Designing a minibinder against a site-specific integrase from Rosistilla, one change at a time

The target is a site-specific integrase from Rosistilla, shown here as a sequence that may be only one of its domains: MNNVQHVSLHAMLDSYSAYITQRSAASPASAAKRTNVIRRLKEAHKDLPINAFGHGDILSMVDHWRSRPAAKTSGKPIARTTAAKHISELRNFLAWLHENPEASWSMPSNFRRLNTQPVRLDSDFRSKGQPS

The starting binder: SEFEEEMLEEAREAARKAKTKEELQELIDEFFDKHADYFFGDFGPGRSDSEVMAANELFWAAQDIFDNYYEENIKNQ

Every structure and every outcome below is computed by a structural model; the effects are plausible, but none has been measured.

1. The first variant carries Gly41Ala. Gly41 sits in the loop after the binder's second helix, where its backbone hydrogen-bonds to the target's Arg91. Gly41Ala, applied to this binder, is predicted to yield a much looser binder of the target, so the starting design remains the working design. The model finds no dependable placement for Ala41. Even a methyl group may be more than this spot tolerates, since glycine is the only residue with no side chain at all.

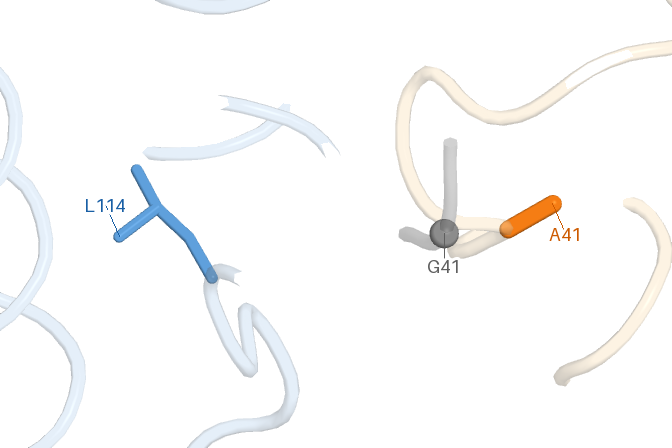
Gly41Ala in close-up, with the old side chain in gray, the new one in orange and the target's Leu114 in blue. These views use one predicted model apiece and draw its polar contacts as dashes; the text follows the consensus of the predictions, so the two can differ.

2. The next variant combines Phe40Glu and Met53Trp. Phe40, at the end of helix 2, rests against the target's Ala84, Thr116 and Gln117, and its backbone hydrogen-bonds to Thr116. Met53, on helix 3, lies against Ala95 and Trp96. With both mutations the binder is expected to bind the target far less readily, and the variant is dropped. Neither new residue is placed with any certainty. A charged glutamate is probably a poor substitute for an aromatic ring in a largely apolar contact, but the pair can't show how much of the loss belongs to each mutation.

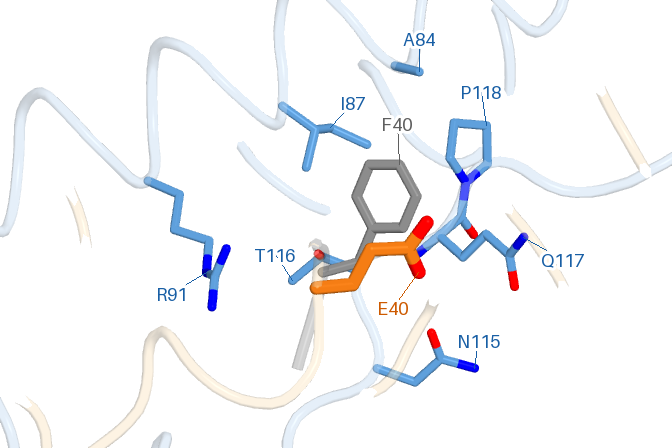
Phe40Glu laid onto the working design's pose, near the target's Ala84, Ile87, Arg91, Thr116 and Gln117.

3. Phe40Tyr keeps the ring at position 40 and adds a hydroxyl. The residue it replaces is the same Phe40, set against Ala84, Thr116 and Gln117. The model expects this mutation to leave a much weaker binder, and the working design stands. Tyr40 still touches Ala84 and Gln117, and its backbone still bonds to Thr116. Elsewhere, though, Glu26 loses its salt bridge with the target's Arg120, Asp33 its hydrogen bond to Gln117, and Tyr38 its backbone bond to Arg91. The added polar group may be unwelcome among these apolar contacts.

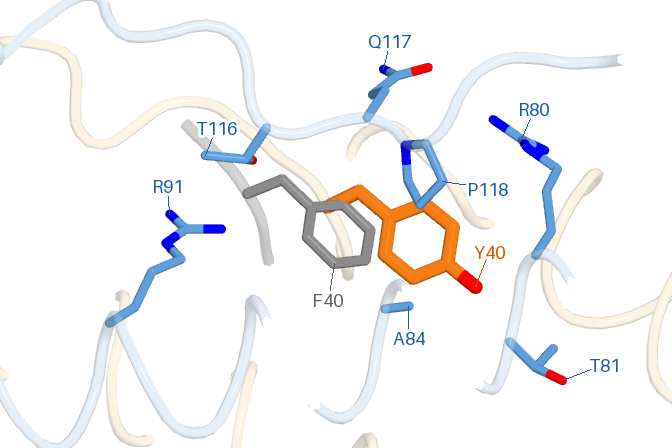
Phe40Tyr beside the target's Arg80, Ala84, Arg91, Thr116 and Gln117.

4. Asp42Gln changes a loop residue that only grazes the target's Arg91, Phe111 and Arg112. For so light a contact, the predicted change in binding is a large decrease, and Asp42 stays. Gln42 has no reliable position in the model. One likely factor is charge: aspartate is negative and its surroundings are rich in arginine, while glutamine is neutral.

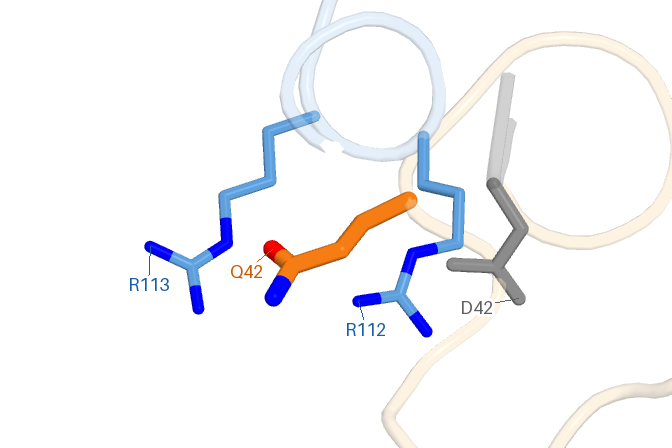
Asp42Gln, with the target's Arg112 and Arg113.

5. Ala36Gln puts a longer, polar side chain on helix 2, where the small Ala36 lies against the target's Gln117. The mutation is predicted to make the binder bind the target much worse, so it isn't kept. The model can't settle where Gln36 goes. Size is the probable problem, as glutamine needs far more room than alanine.

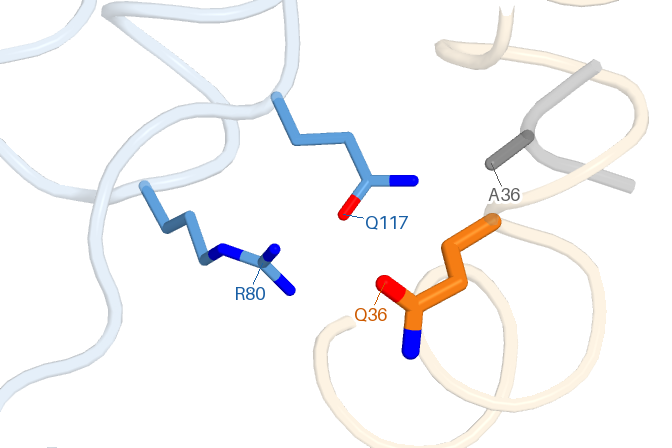
Ala36Gln, with the target's Arg80 and Gln117.

6. Gly41Trp returns to the loop glycine whose backbone bonds to Arg91, this time with the largest side chain available. Relative to the working design, the variant is by prediction a far poorer binder of the target, and it is set aside. Trp41 lands on the target's Arg113, and Asp37 gains a salt bridge with that same arginine. In exchange, Tyr38 loses its backbone bond to Arg91, Asp49 its hydrogen bond to His98, and Met53 its contact with Trp96. The bulk at position 41 seems to disturb its neighbors.

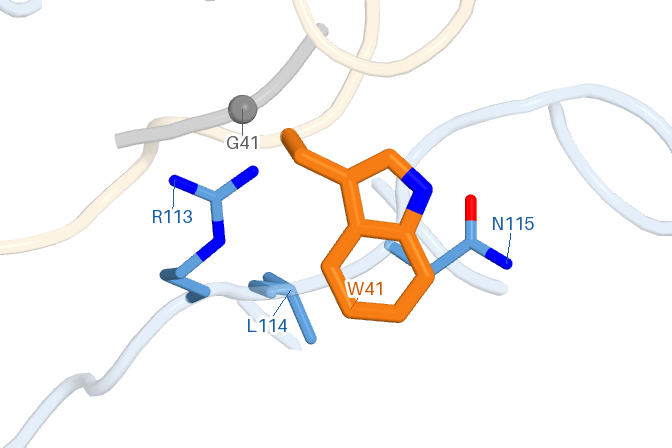
Gly41Trp, with the target's Arg113, Leu114 and Asn115.

7. Asp49Thr/Met53Phe changes two residues on helix 3. Asp49 touches the target's Ala95, His98 and Glu99 and hydrogen-bonds to His98, but its negative charge sits close to that of Glu99. Met53 lies against Ala95 and Trp96. Together the mutations are predicted to yield a tighter binder of the target, and this variant becomes the working design. Thr49 now hydrogen-bonds to Glu99 and still touches Ala95, while Phe53 reaches Asn92 as well as Ala95 and Trp96. Removing the clash of like charges may help, as may the aromatic ring, but the two can't be separated here.

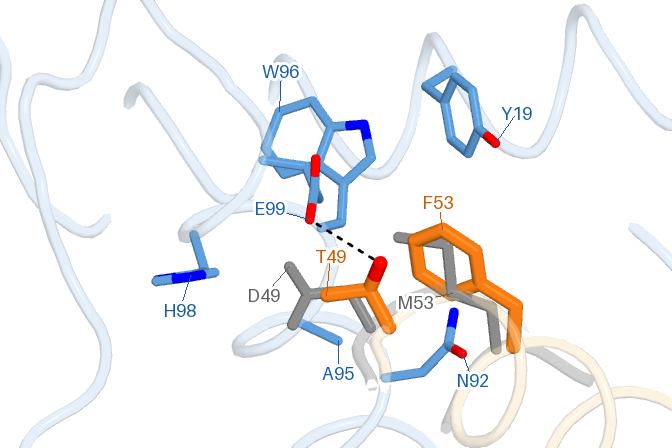
Asp49Thr/Met53Phe, with the target's Asn92, Ala95, Trp96, His98 and Glu99.

8. Ala36Asn/Phe53Thr is built on that new design. Ala36 now just brushes the target's Gln117, and Phe53 covers Asn92, Ala95 and Trp96. With these mutations the binder is modelled to bind the target far less readily, and both are discarded. Asn36 makes no lasting contact. Thr53 hydrogen-bonds to Asn92 but no longer covers Ala95 or Trp96, and Asn56 loses its bond to Arg34. The lost apolar contact is a plausible cause, though Ala36Asn may share the blame.

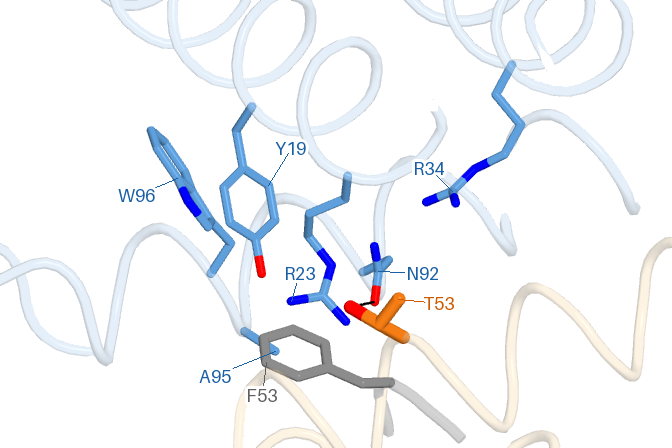
Phe53Thr, with the target's Tyr19, Arg34, Asn92, Ala95 and Trp96.

9. Asn56Asp/Asp67Val changes two more helix 3 residues. Asn56 hydrogen-bonds to the target's Arg34 and Ser88, including the backbone of Ser88, and lies against Asn92. Asp67 sits at the edge, just within reach of Lys33. The pair is expected to leave the binder much weaker, and the working design is unchanged. Neither new residue is confidently placed. Valine does give up a negative charge near a lysine, but the contacts don't reveal which mutation does the harm.

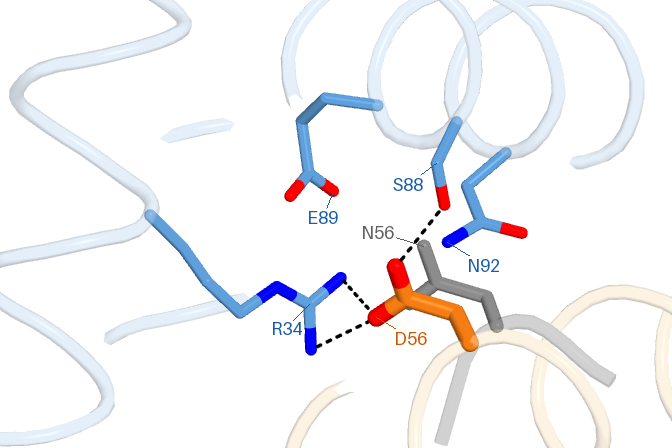
Asn56Asp, with the target's Arg34, Ser88, Glu89 and Asn92.

10. Gln25Tyr/Phe59Met pairs a helix 2 residue that has no steady contact with the target and a helix 3 phenylalanine that lies against Ala84, Lys85 and Ser88. The predicted change in binding is again a large decrease, so neither mutation is carried forward. Tyr25 also finds nothing steady to touch, while Met59 keeps only Lys85. Asp33 loses its hydrogen bond to Gln117, and Phe43 its contact with Thr116. The flexible methionine probably fills the space less well than the ring, though Gln25Tyr could contribute.

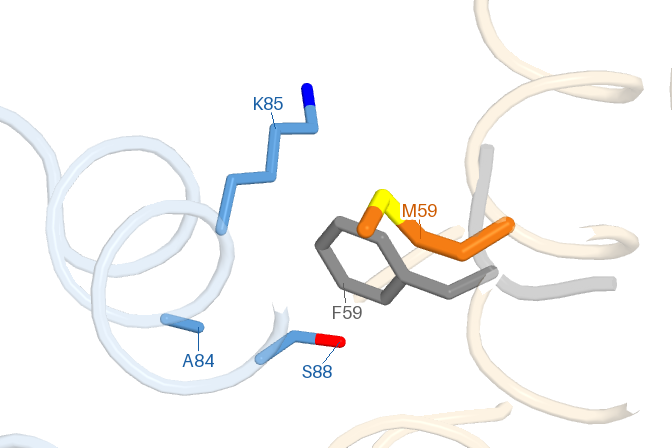
Phe59Met, with the target's Ala84, Lys85 and Ser88.

11. Glu22Arg/Tyr38Phe reverses a charge on helix 2 and removes a hydroxyl near its end. Glu22 has no steady contact, and Tyr38 meets the target only through a backbone hydrogen bond to Arg91. These mutations are predicted to make the binder bind the target no differently, and they aren't adopted. Arg22 remains without a steady contact, and Phe38 keeps the backbone bond. That fits a position where the backbone, and not the side chain, does the work.

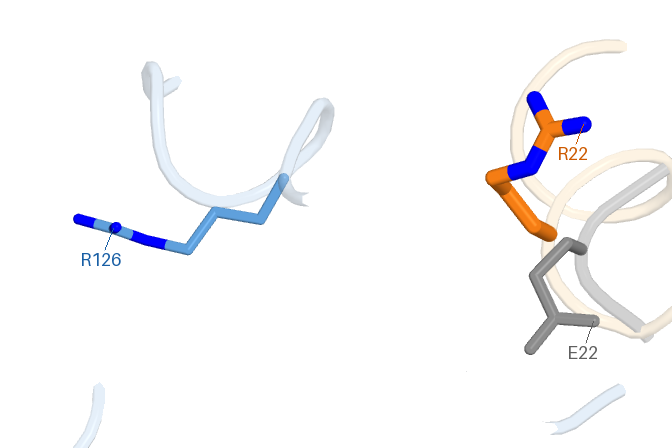
Glu22Arg, with the target's Arg126.

12. Gln25Glu gives the same outward-facing helix 2 position a negative charge. Gln25 has no steady contact with the target. Relative to the working design, the variant is predicted to be a better binder, and it becomes the new working design. Glu25 makes no steady contact either. The differences appear at Phe40, which now also touches Ile87 and whose backbone bonds to Arg91 as well as Thr116, while Tyr38 loses its own bond to Arg91. How a mutation at position 25 would cause this is not clear from the contacts.

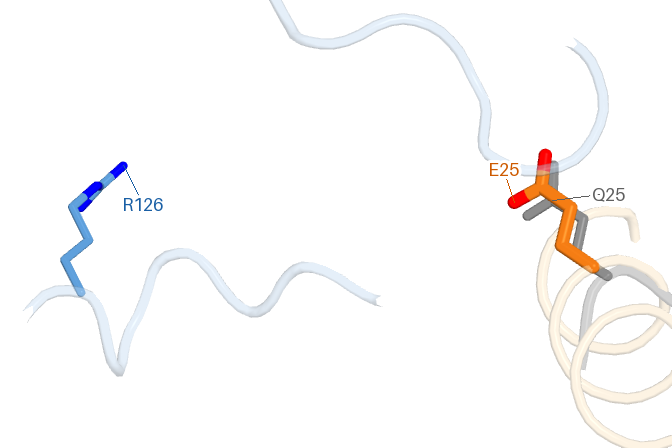
Gln25Glu, with the target's Arg126.

13. Arg47Gln replaces a loop arginine that sits close to the target's Arg91, positive charge facing positive charge. The mutation is predicted to yield a binder equivalent to the working design, which keeps its arginine. Gln47 hydrogen-bonds to Arg91 and ends the repulsion, yet no net gain is forecast. Perhaps the original arginine is exposed enough for the repulsion to cost little.

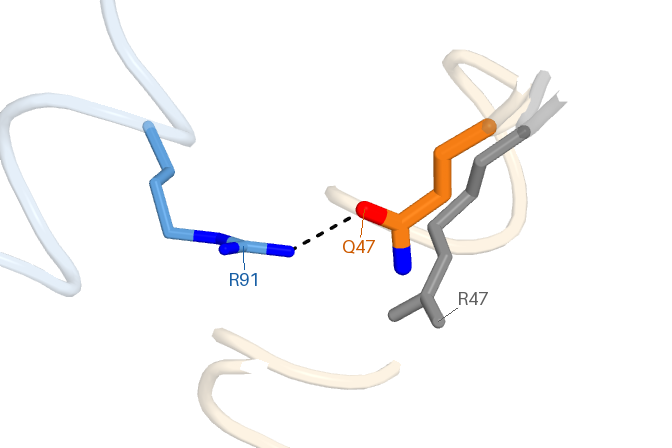
Arg47Gln, with the target's Arg91.

14. Phe32Tyr adds a hydroxyl to a helix 2 residue that only skims the target's Gln117. The binder is expected to bind the target as before, and Phe32 is retained. Tyr32 skims Gln117 in the same way, so a small change at the margin of the interface seems to matter little.

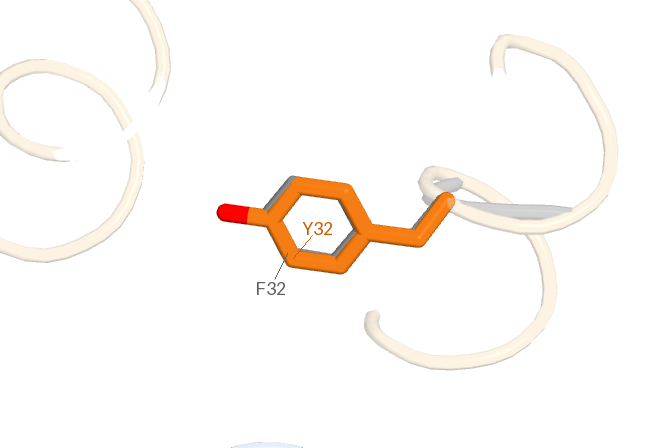
Phe32Tyr, where no target residue lies close enough to be drawn.

15. Phe40Leu/Gln63Phe swaps one apolar side chain for another at position 40 and adds a ring on helix 3. Phe40 touches Ala84, Ile87 and Gln117, with backbone bonds to Arg91 and Thr116; Gln63 barely meets Thr81 and Lys85. The model expects an equally good binder, so the working design is not replaced. Leu40 lies against Ala84, Ile87 and Ser88, and Phe63 settles on Thr81 and Lys85. Meanwhile, Glu26 loses its salt bridge with Arg120. Leucine may serve because it is also apolar, but Phe63 could be hiding a cost.

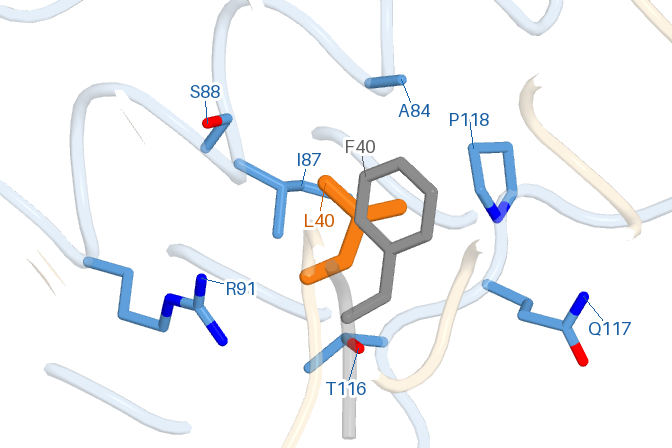
Phe40Leu, with the target's Ala84, Ile87, Ser88, Arg91 and Thr116.

16. Phe40Lys tests a positive charge at that same position, against the same Ala84, Ile87 and Gln117. By prediction it makes the binder bind the target worse, a clear loss though not among the largest, and Phe40 remains. Lys40 only grazes Arg91 and Thr116, and Asn56 loses its hydrogen bond to Arg34. A positive side chain beside an arginine, in place of an apolar one, is a likely reason.

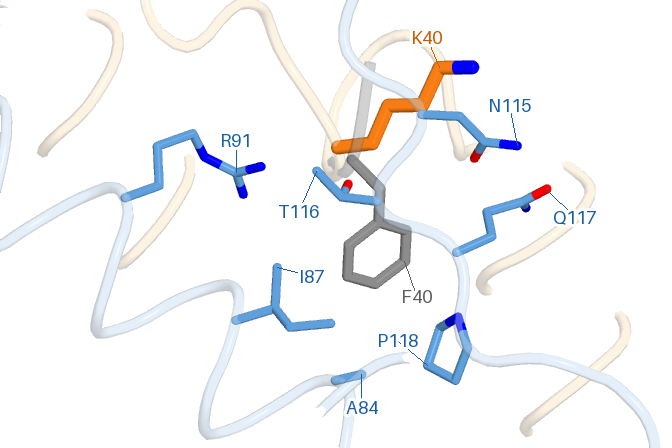
Phe40Lys, with the target's Ala84, Ile87, Arg91, Thr116 and Gln117.

17. Phe53Trp enlarges the helix 3 ring, which touches the target's Asn92, Ala95, Trp96 and Glu99. This mutation is predicted to leave a much weaker binder, and it is rejected. Trp53 reaches Tyr19 and keeps Asn92 and Trp96, but gives up Ala95 and Glu99, and Phe40 loses Ile87. The larger ring system is probably too big for the space that phenylalanine fills.

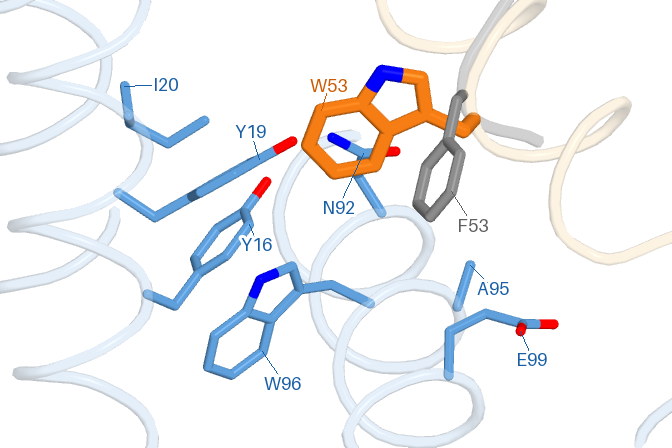
Phe53Trp, with the target's Tyr19, Asn92, Ala95, Trp96 and Glu99.

18. Phe40Ala/Phe59Leu trims two aromatic residues at once: Phe40, against Ala84, Ile87 and Gln117, and Phe59, against Ala84, Lys85 and Ser88. The pair is predicted to yield a far looser binder of the target, and the working design holds. Ala40 touches Ile87 and Ser88, and Leu59 only Lys85. Asp29 loses its salt bridge with Arg80, and Glu26 the one with Arg120. Less apolar surface is the likely theme, with the shares of the two mutations unknown.

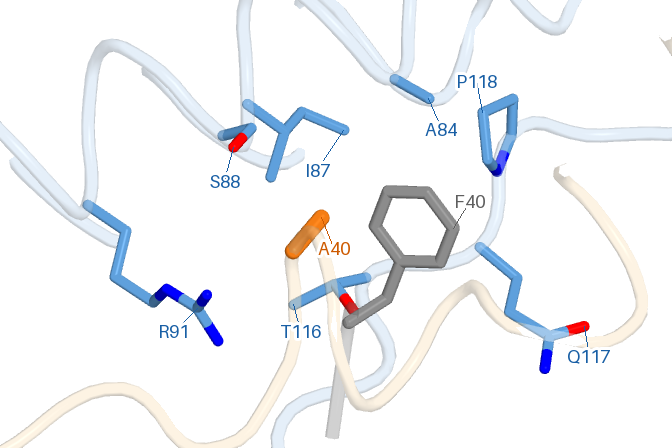
Phe40Ala, with the target's Ala84, Ile87, Ser88, Arg91 and Thr116.

19. Thr49Ala removes the hydroxyl from Thr49, which touches Ala95, His98 and Glu99 and hydrogen-bonds to Glu99. The predicted change in binding is none, and threonine stays. Ala49 touches only Glu99, and Phe53 loses its contact with that residue. The hydrogen bond is therefore probably worth little overall.

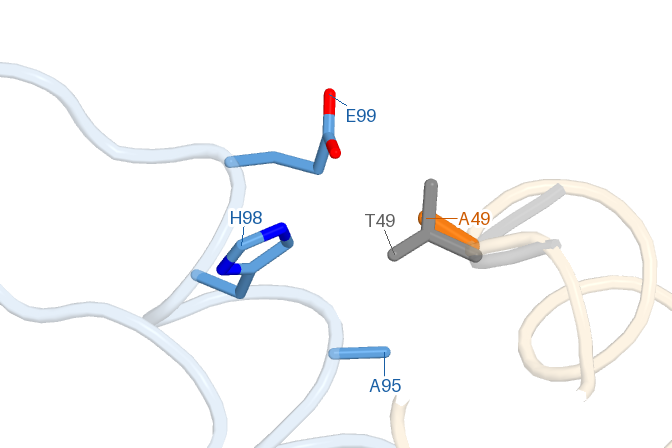
Thr49Ala, with the target's Ala95, His98 and Glu99.

The best design overall is the starting binder with Gln25Glu, Asp49Thr and Met53Phe, and it is predicted to bind better than the start: SEFEEEMLEEAREAARKAKTKEELEELIDEFFDKHADYFFGDFGPGRSTSEVFAANELFWAAQDIFDNYYEENIKNQ

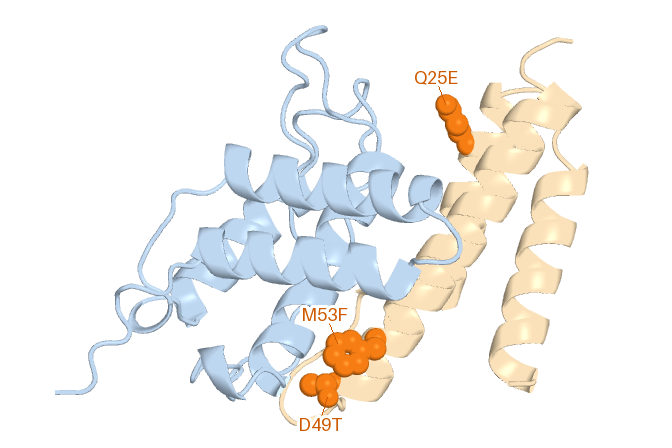
The whole final complex, with the target in pale blue, the binder in pale orange and the side chains that differ from the start as orange spheres.

What does this target seem to want? The predictions favor an apolar side chain at position 40, against Ala84 and Ile87. Phenylalanine serves well and leucine may, while tyrosine and lysine each lose ground alone. Position 53 favors phenylalanine over tryptophan; threonine also fared badly there, though alongside another mutation. Position 59 appears to want its phenylalanine too, but methionine and leucine were tried only in company.

Space is tight at two places. Position 41 favors glycine, since both alanine and tryptophan are costly, and position 36 favors alanine over glutamine.

Charge matters around the target's arginines and lysines. Asp42 is worth keeping, and the acidic residues at 26, 29, 33 and 64 form salt bridges in the final model, though none of those four was mutated. Glutamate is favored at position 25 for reasons the contacts leave open. Near Glu99, position 49 does well without a negative charge, and threonine and alanine look interchangeable. Asn56 has a rich set of hydrogen bonds and is best left alone, although its one replacement was tested with a second mutation.

Positions 22, 32, 38 and 47 look more forgiving in the changes tried. What the predictions advise against is polar or charged groups at position 40, extra bulk at 36, 41 or 53, and the loss of the acidic residue at 42.